The target is a MarR family protein from Chloroflexota, possibly a single domain of it, and the binder is a 112-residue nanobody. Structures and effects alike come from computational prediction, without experimental confirmation.

Target: MAEWSLFTNHANVLLAITRNPDIRLRELAAEVGISERAVKRIVADLERAGYLQRERHGRRNHYQINTEAAVATPIARGVHLGALITALLPMIAQSI

Starting design: EVQLVESGGGLVQAGGSLRLSCVASGITISGRVMAWYRQPPGNERDWVATIFQDLTNYADSVKGRFTVSRDNAKNTLYLQMNSLEPEDTATYYCWDQRNKIWGQGTLVTVSS

The predicted pose of the binder on its target:
């Protein structure tokens, strides 16, 4: 049963990738607290929506976040992914 | 091995400016989440600024005075500090989020 959260798992996966764009699926699953199968599905959703692109760099994927991607929301217009990420930058660069 | 080395700190008069540098080795910093923190004497480290790709954000206390940037060709992160105040006195640290590595710090002292 999914724990209630202000952020969806899609949002948490996207933020974890922002923190480490070379993250492996197992690491991503552990950080977000969901299965690898769920992470695979979420990454595919994010790619399909145009929020990120995946590139093969050797044996690892490298992710590029599309900060210009439009974010669909029923309550606002002209919201771009970069604006949302900017608001979260203080928490994304967590110190030890 | 990843290493971050800060420089450019020193003594400066209130109202003055300094530019700090953080030279990275062992990683390419282009597009990464990088940050500046500062530790005032006898206090904890405080977040100052973060950069990710072309996005930046700042602590309220430094907005409008400080600018974070990077030079990919030199693999160097910068912090331009203008209109310095005595409260800005601190050791400034560079932070790499992906590898969770600090630099050794550079001391900035702002005199009245």
């Amino acid at each position: 049963m999914a724990e209630w959260s202000l952020f969806t798992n899609h949002a948490n996966v996207l933020l974890a990738i922002t923190r480490n764009p070379d993250i492996r699926l197992r690491e991503l699953a552990a950080e977000v607290g969901i299965s690898e199968r769920a992470v695979k599905r979420i990454v595919a959703d994010l790619e399909r929506a145009g929020y990120l692109q995946r590139e093969r760099h050797g044996r690892r994927n490298h992710y590029q976040i599309n900060t210009e991607a439009a974010v669909a929301t029923p309550i606002a217009r002209g919201v771009h992914l970069g604006a949302l990420i900017t608001a979260l930058l203080p928490m994304i660069a967590q110190s030890i | 091995e990843v290493q971050l080395v800060e420089s450019g700190g020193g003594l400066v008069q209130a109202g003055g400016s300094l530019r700090l540098s953080c030279v990275a080795s062992g990683i390419t910093i282009s597009g990464r989440v990088m940050a500046w923190y500062r530790q005032p004497p006898g206090n904890e480290r405080d977040w100052v600024a973060t950069i990710f790709q072309d996005l930046t954000n700042y602590a309220d206390s430094v907005k409008g005075r400080f600018t974070v940037s990077r030079d990919n060709a030199k693999n160097t992160l910068y912090l331009q500090m203008n209109s310095l105040e005595p409260e800005d006195t601190a050791t400034y640290y560079c932070w790499d989020q992906r590898n969770k590595i600090w630099g050794q710090g550079t001391l900035v002292t702002v005199s009245s």

Numbering is sequential along each chain and follows no antibody scheme. The nanobody's CDR2 lies against target Thr18, Ile65, Thr67 and the helical stretch from Gly82 to Ala93. CDR1 and CDR3 meet target residues between Thr18 and Asp22, where binder Arg32 and Arg98 both form salt bridges with Asp22. Framework residues Tyr37, Trp47 and Trp102 cover the target's C-terminal end.

## Candidate 1: T50I

With T50I in CDR2, the modelled interaction gets stronger. Thr50 touches target Leu89 and Ala93; isoleucine keeps both and adds Ile92. Replacing a hydroxyl with more hydrocarbon probably suits this nonpolar helix face, even though binder Val33 and Phe52 give up some contacts. This design becomes the running best.

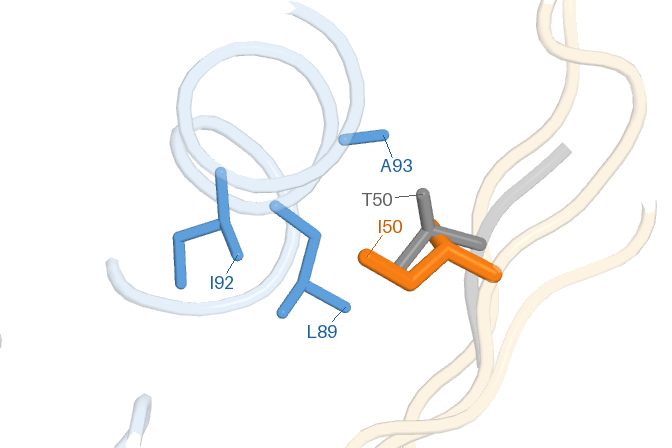
T50I beside target Leu89, Ile92 and Ala93, with the old side chain gray, the new one orange and target residues blue. Dashes in these pictures mark polar contacts in a single prediction; only those that persist from model to model count as bonds in the text.

## Candidate 2: D54K and L55Q

Together, D54K and L55Q in CDR2 are predicted to be tolerated, with no clear gain. Asp54 sits near the like-charged target Glu68, but lysine finds no lasting partner. Gln55 keeps leucine's contacts with target Thr67 and Gly82 and exchanges Ile85 for Thr86. Relieving the apparent repulsion brings no net benefit in this pairing, and the running best stands.

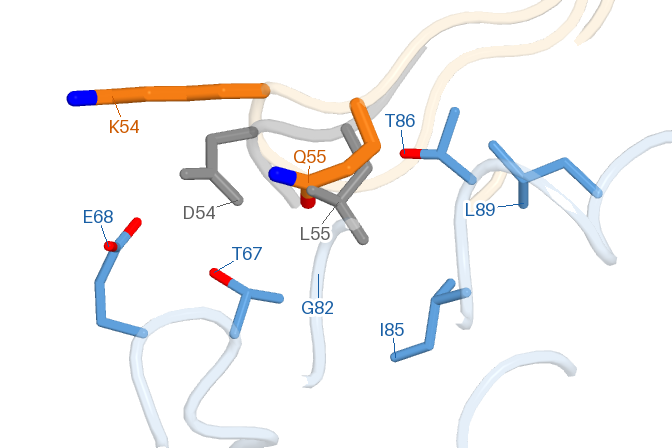
D54K and L55Q with target Thr67, Glu68, Gly82, Ile85 and Thr86.

## Candidate 3: Q53F

Q53F in CDR2 gives a much poorer predicted binder. Gln53 rests against target Ile65 and hydrogen-bonds to its backbone, whereas phenylalanine, which has no polar side-chain group, lies against Thr67. The salt bridge from binder Arg32 to target Asp22 also disappears. Losing the backbone bond is a likely cause, and the mutation is dropped.

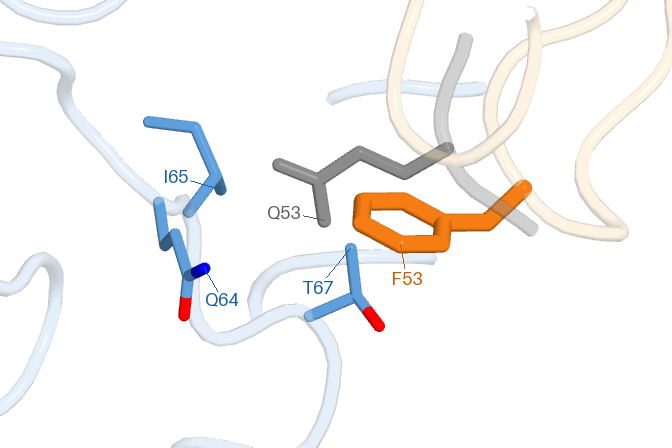
Q53F with target Gln64, Ile65 and Thr67.

## Candidate 4: R32Y and F52R

Combining R32Y in CDR1 with F52R in CDR2 brings a predicted loss. Tyr32 replaces the salt bridge to target Asp22 with a hydrogen bond and also touches Pro21 and His62. Arg52 stays against target Thr18 and bonds to its backbone, but lacks phenylalanine's contacts with Ile65 and Leu89. A charge may fit poorly among these nonpolar residues, although the two effects cannot be separated. Neither mutation is kept.

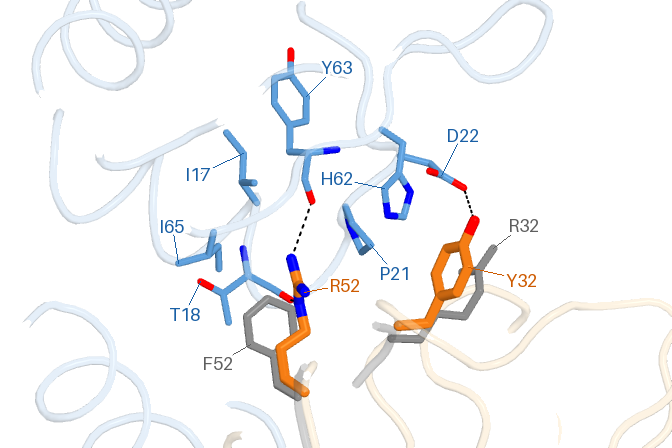
R32Y and F52R with target Thr18, Pro21, Asp22, His62 and Ile65.

## Candidate 5: F52Y and L55P

The CDR2 pair F52Y and L55P is predicted to be severely damaging. The complex can no longer be modelled reliably, so new contacts cannot be read. Tyrosine adds a hydroxyl to a ring that sits among target Thr18, Ile65 and Leu89, while proline constrains the loop where leucine meets Thr67, Gly82 and Ile85. Either could be responsible, and both are discarded.

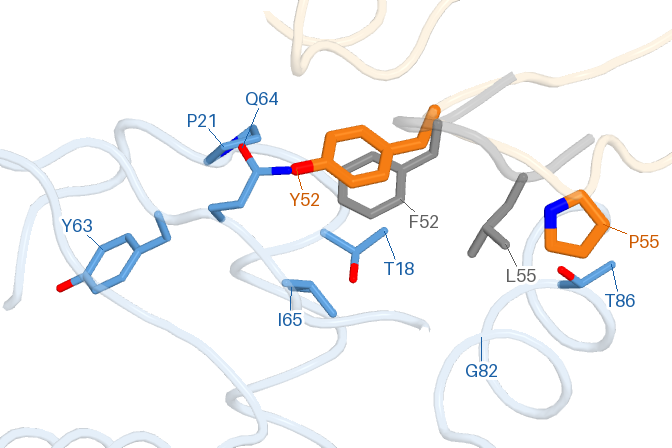
F52Y and L55P laid onto the earlier design's pose, with target Thr18, Ile65, Gly82 and Thr86.

## Candidate 6: V33T and R98K

V33T in CDR1 and R98K in CDR3 yield a better predicted binder. Valine only leans on target Thr18, while the similarly sized threonine hydrogen-bonds to its backbone. Lys98 gives up arginine's hydrogen bond to target Asn20 but stays against that residue, and it forms a salt bridge with Asp22 that Arg98 no longer makes in the running best. It remains near the like-charged target Arg60. Either new polar link could explain the gain, and both mutations are carried forward.

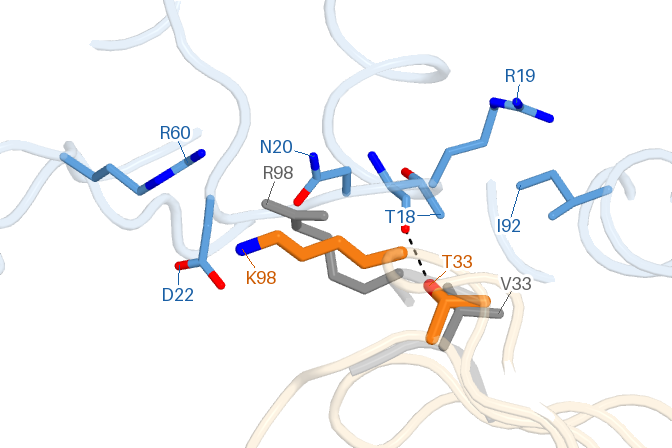
V33T and R98K with target Thr18, Asn20, Asp22 and Arg60.

## Candidate 7: Q53Y and K98L

A large predicted loss follows Q53Y in CDR2 and K98L in CDR3. Tyr53 only grazes target Gln64 and Ile65, without glutamine's backbone bond. Leu98 touches target Asn20 and Asp22 but cannot form a salt bridge. Two polar links go at once, and the earlier result with Q53F suggests that position 53 accounts for at least part of the cost. The running best is unchanged.

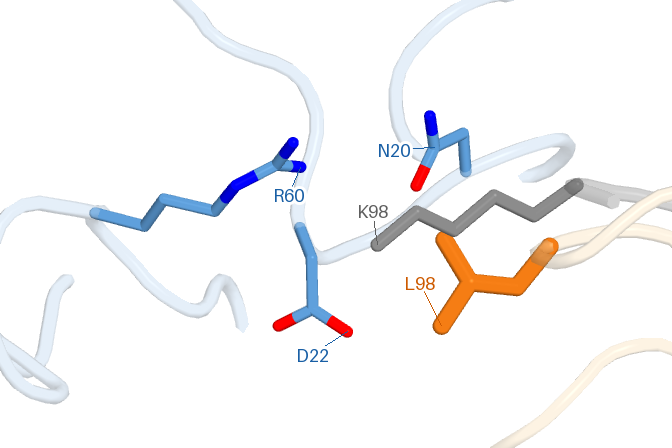
K98L with target Asn20, Asp22 and Arg60.

## Candidate 8: F52M and Q97Y

The modelled interaction gets weaker with F52M in CDR2 and Q97Y in CDR3. Met52 keeps target Thr18 but trades Ile65 and Ile85 for Arg19, Leu89 and Ile92. Tyr97 leaves glutamine's partners, target Arg19 and Ile92, for Ile96. Binder Thr33 shifts its backbone bond from target Thr18 to Arg19, and both salt bridges to Asp22 vanish. This suggests a less favorable seating of the loops, and the pair is set aside.

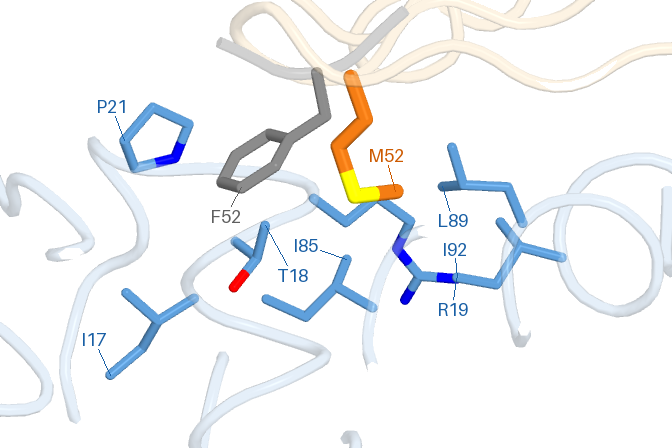
F52M with target Thr18, Arg19, Ile85, Leu89 and Ile92.

## Candidate 9: S30K

S30K in CDR1 leaves predicted binding about the same. Serine has no consistent contact with the target, and lysine merely brushes target His62. The position probably lies too far out for the added charge to matter, and the mutation is not retained.

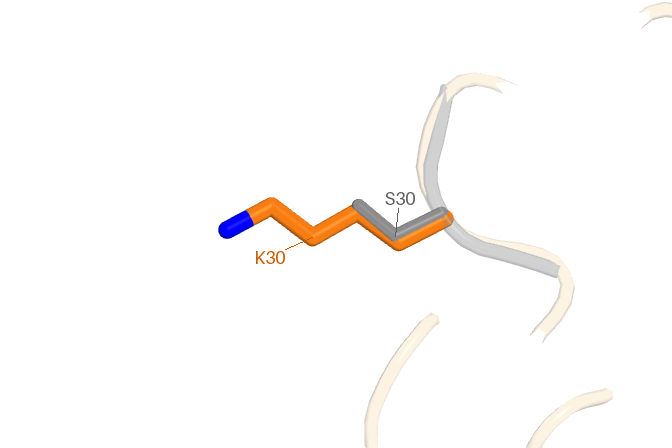
S30K, with no target residue close enough to be drawn.

## Candidate 10: K100W

K100W in CDR3 makes the modelled interaction far weaker. Lys100 lies near the like-charged target Arg19, which tryptophan hardly reaches. Binder Gln97 loses its contact with target Ile92, while binder Asn57 gains one with Thr86. These small changes do not explain so large a loss. Lysine stays.

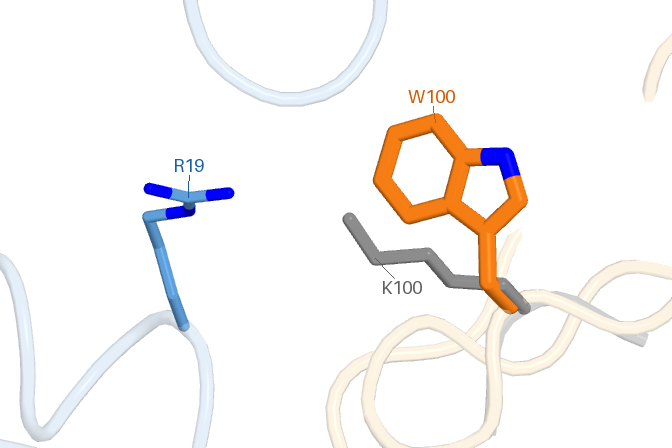
K100W with target Arg19.

## Candidate 11: Q53N

Q53N in CDR2 is predicted to be damaging. Asparagine keeps the amide but is one carbon shorter, and it only skims target Ile65 and Thr67. The bond to the Ile65 backbone is lost, as is the salt bridge from binder Arg32 to target Asp22. Taken with the aromatic replacements, this suggests that both the reach and the polar group of glutamine matter, and Gln53 remains.

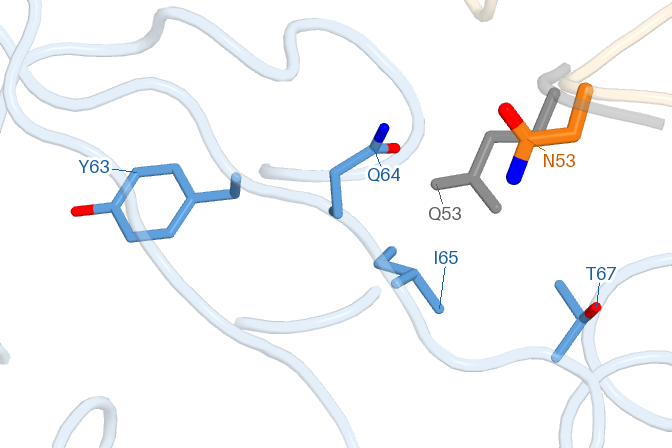
Q53N with target Gln64, Ile65 and Thr67.

## Candidate 12: S30E and R32L

The CDR1 mutations S30E and R32L produce a predicted gain. Glu30 makes only a glancing contact with target His62, where serine makes none. Leu32 gives up arginine's salt bridge to target Asp22 and settles against Pro21, while binder Lys98 keeps its own bridge and adds close contact with Asp22. A nonpolar contact with the proline may be worth more than a second bridge, though neither mutation is tested alone. Both enter the running best.

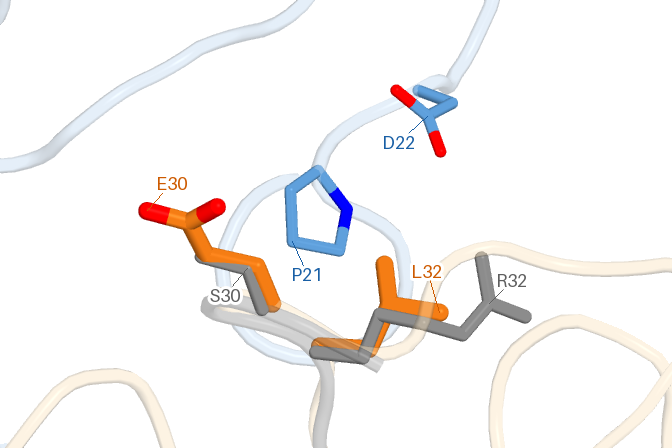
S30E and R32L with target Pro21 and Asp22.

## Candidate 13: L32F and N57G

L32F in CDR1 with N57G in CDR2 makes a far poorer predicted binder. Phe32 keeps target Pro21 and extends to Asp22 and His62. Gly57 loses asparagine's hydrogen bond to the backbone of target Thr86 and its contact with Pro90, leaving a faint touch on Leu89. Binder Asp54 gains a hydrogen bond to target Thr67. Loss of the asparagine is a plausible cause, but the bulkier ring may contribute. Neither is adopted.

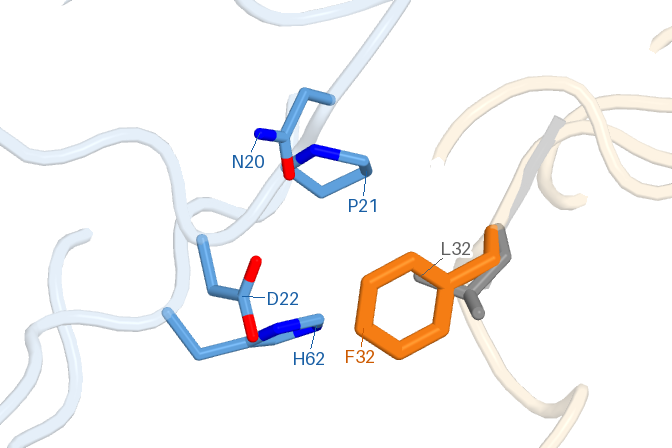
L32F with target Pro21, Asp22 and His62.

## Candidate 14: G31H and F52G

For G31H in CDR1 and F52G in CDR2, the predicted loss is large, and no dependable binding arrangement emerges. Glycine at 52 removes the ring that spans target Thr18, Ile65 and Ile85, presumably leaving a cavity. Histidine may also crowd the spot where Gly31 lightly meets target Pro21. The running best keeps both original residues.

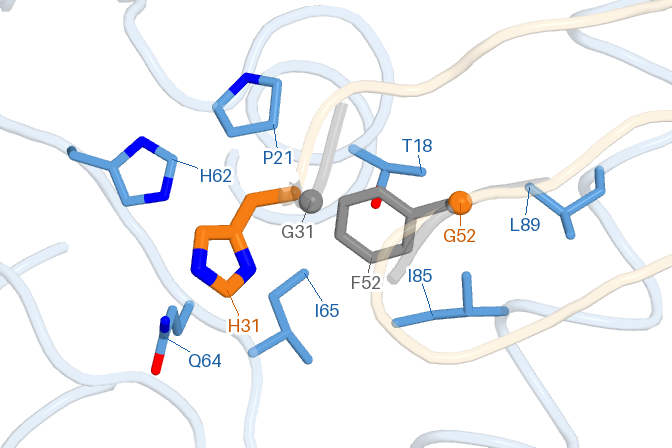
G31H and F52G laid onto the earlier design's pose, with target Thr18, Pro21, Ile65 and Ile85.

## Candidate 15: D54S

D54S in CDR2 is predicted to be neutral. Neither aspartate nor serine holds a persistent target contact here. As with the earlier lysine, the charge at this position appears to matter little, and Asp54 is left in place.

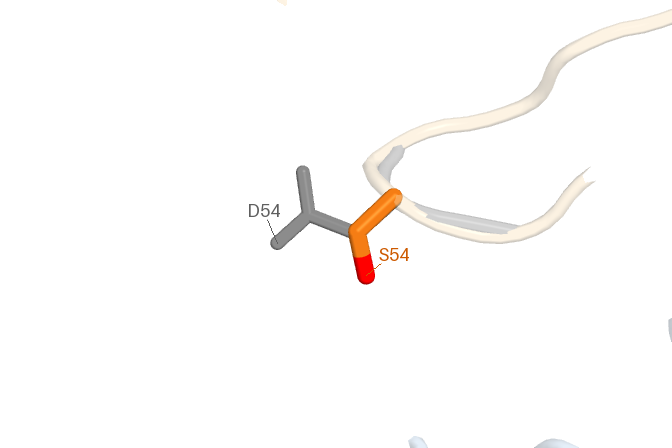
D54S, with no target residue near enough to be drawn.

## Candidate 16: F52M

On its own, F52M in CDR2 greatly weakens the modelled interaction. Methionine again leaves target Ile65 and Ile85 for Arg19, Leu89 and Ile92. Binder Gln53 loses its bond to the target Ile65 backbone, binder Leu32 loses target Pro21, and binder Ile50 loses target Ile92. Hydrophobicity alone seems insufficient; the flat, rigid ring probably also keeps its neighbors positioned. Phe52 is retained.

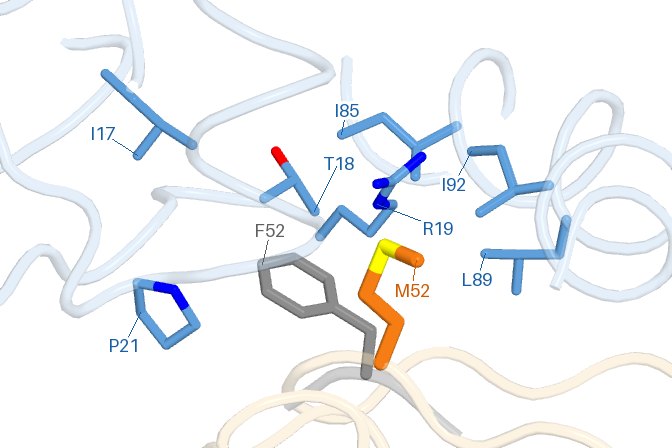
F52M with target Thr18, Arg19, Pro21, Ile85, Leu89 and Ile92.

## Candidate 17: L55H

L55H in CDR2 results in a poorer predicted binder. Histidine keeps target Thr67 and Gly82 and hydrogen-bonds to Thr86, but loses Ile85. Glutamine also loses Ile85 yet is tolerated alongside D54K, so that contact alone does not explain the result. The stiffer ring may simply fit less well, and Leu55 stays.

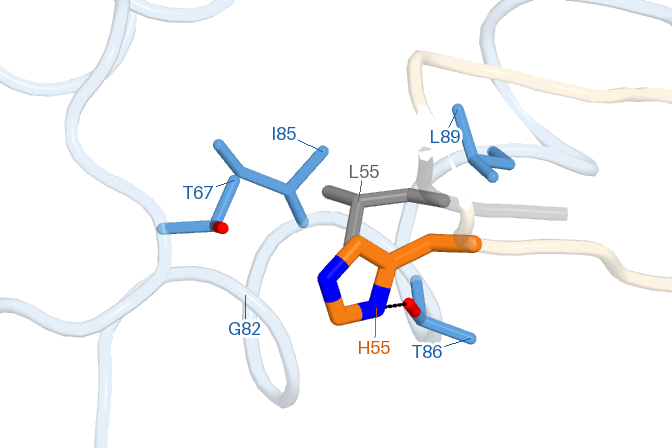
L55H with target Thr67, Gly82, Ile85 and Thr86.

## The final design

The best design overall is candidate 12, which carries S30E, R32L, V33T, T50I and R98K. It is a much better predicted binder than the starting design, and its interface is modelled with confidence.

Final design: EVQLVESGGGLVQAGGSLRLSCVASGITIEGLTMAWYRQPPGNERDWVAIIFQDLTNYADSVKGRFTVSRDNAKNTLYLQMNSLEPEDTATYYCWDQKNKIWGQGTLVTVSS

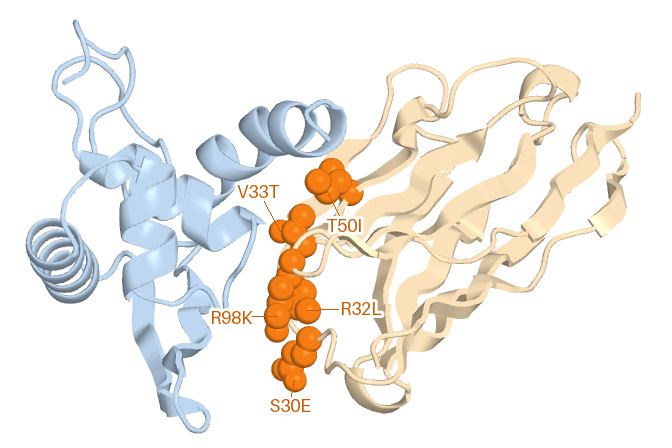
The whole final complex, with the target pale blue, the binder pale orange and the side chains that differ from the start as orange spheres.

## What the predictions favor

The predictions favor a nonpolar center in CDR2: isoleucine at binder position 50 against target Leu89, Ile92 and Ala93, phenylalanine at 52 across Thr18, Ile65 and Ile85, and leucine at 55 near Gly82. Binder Tyr37, Trp47, Trp95 and Trp102 cover the target's C-terminal end, though they are never varied.

Around this center, they favor polar side chains that reach the target's backbone, most clearly binder Gln53 to target Ile65. Evidence for binder Thr33 to target Thr18 and binder Asn57 to target Thr86 comes only from paired mutations. The same caveat applies to leucine at 32 against target Pro21 and lysine at 98 bridging to target Asp22. Binder positions 30 and 54 appear permissive.

The predictions argue against replacing Phe52, shortening Gln53 or making it aromatic, and placing histidine at 55 or tryptophan at 100. Removing an apparent charge repulsion or adding a hydrogen bond does not by itself ensure a predicted gain against this target.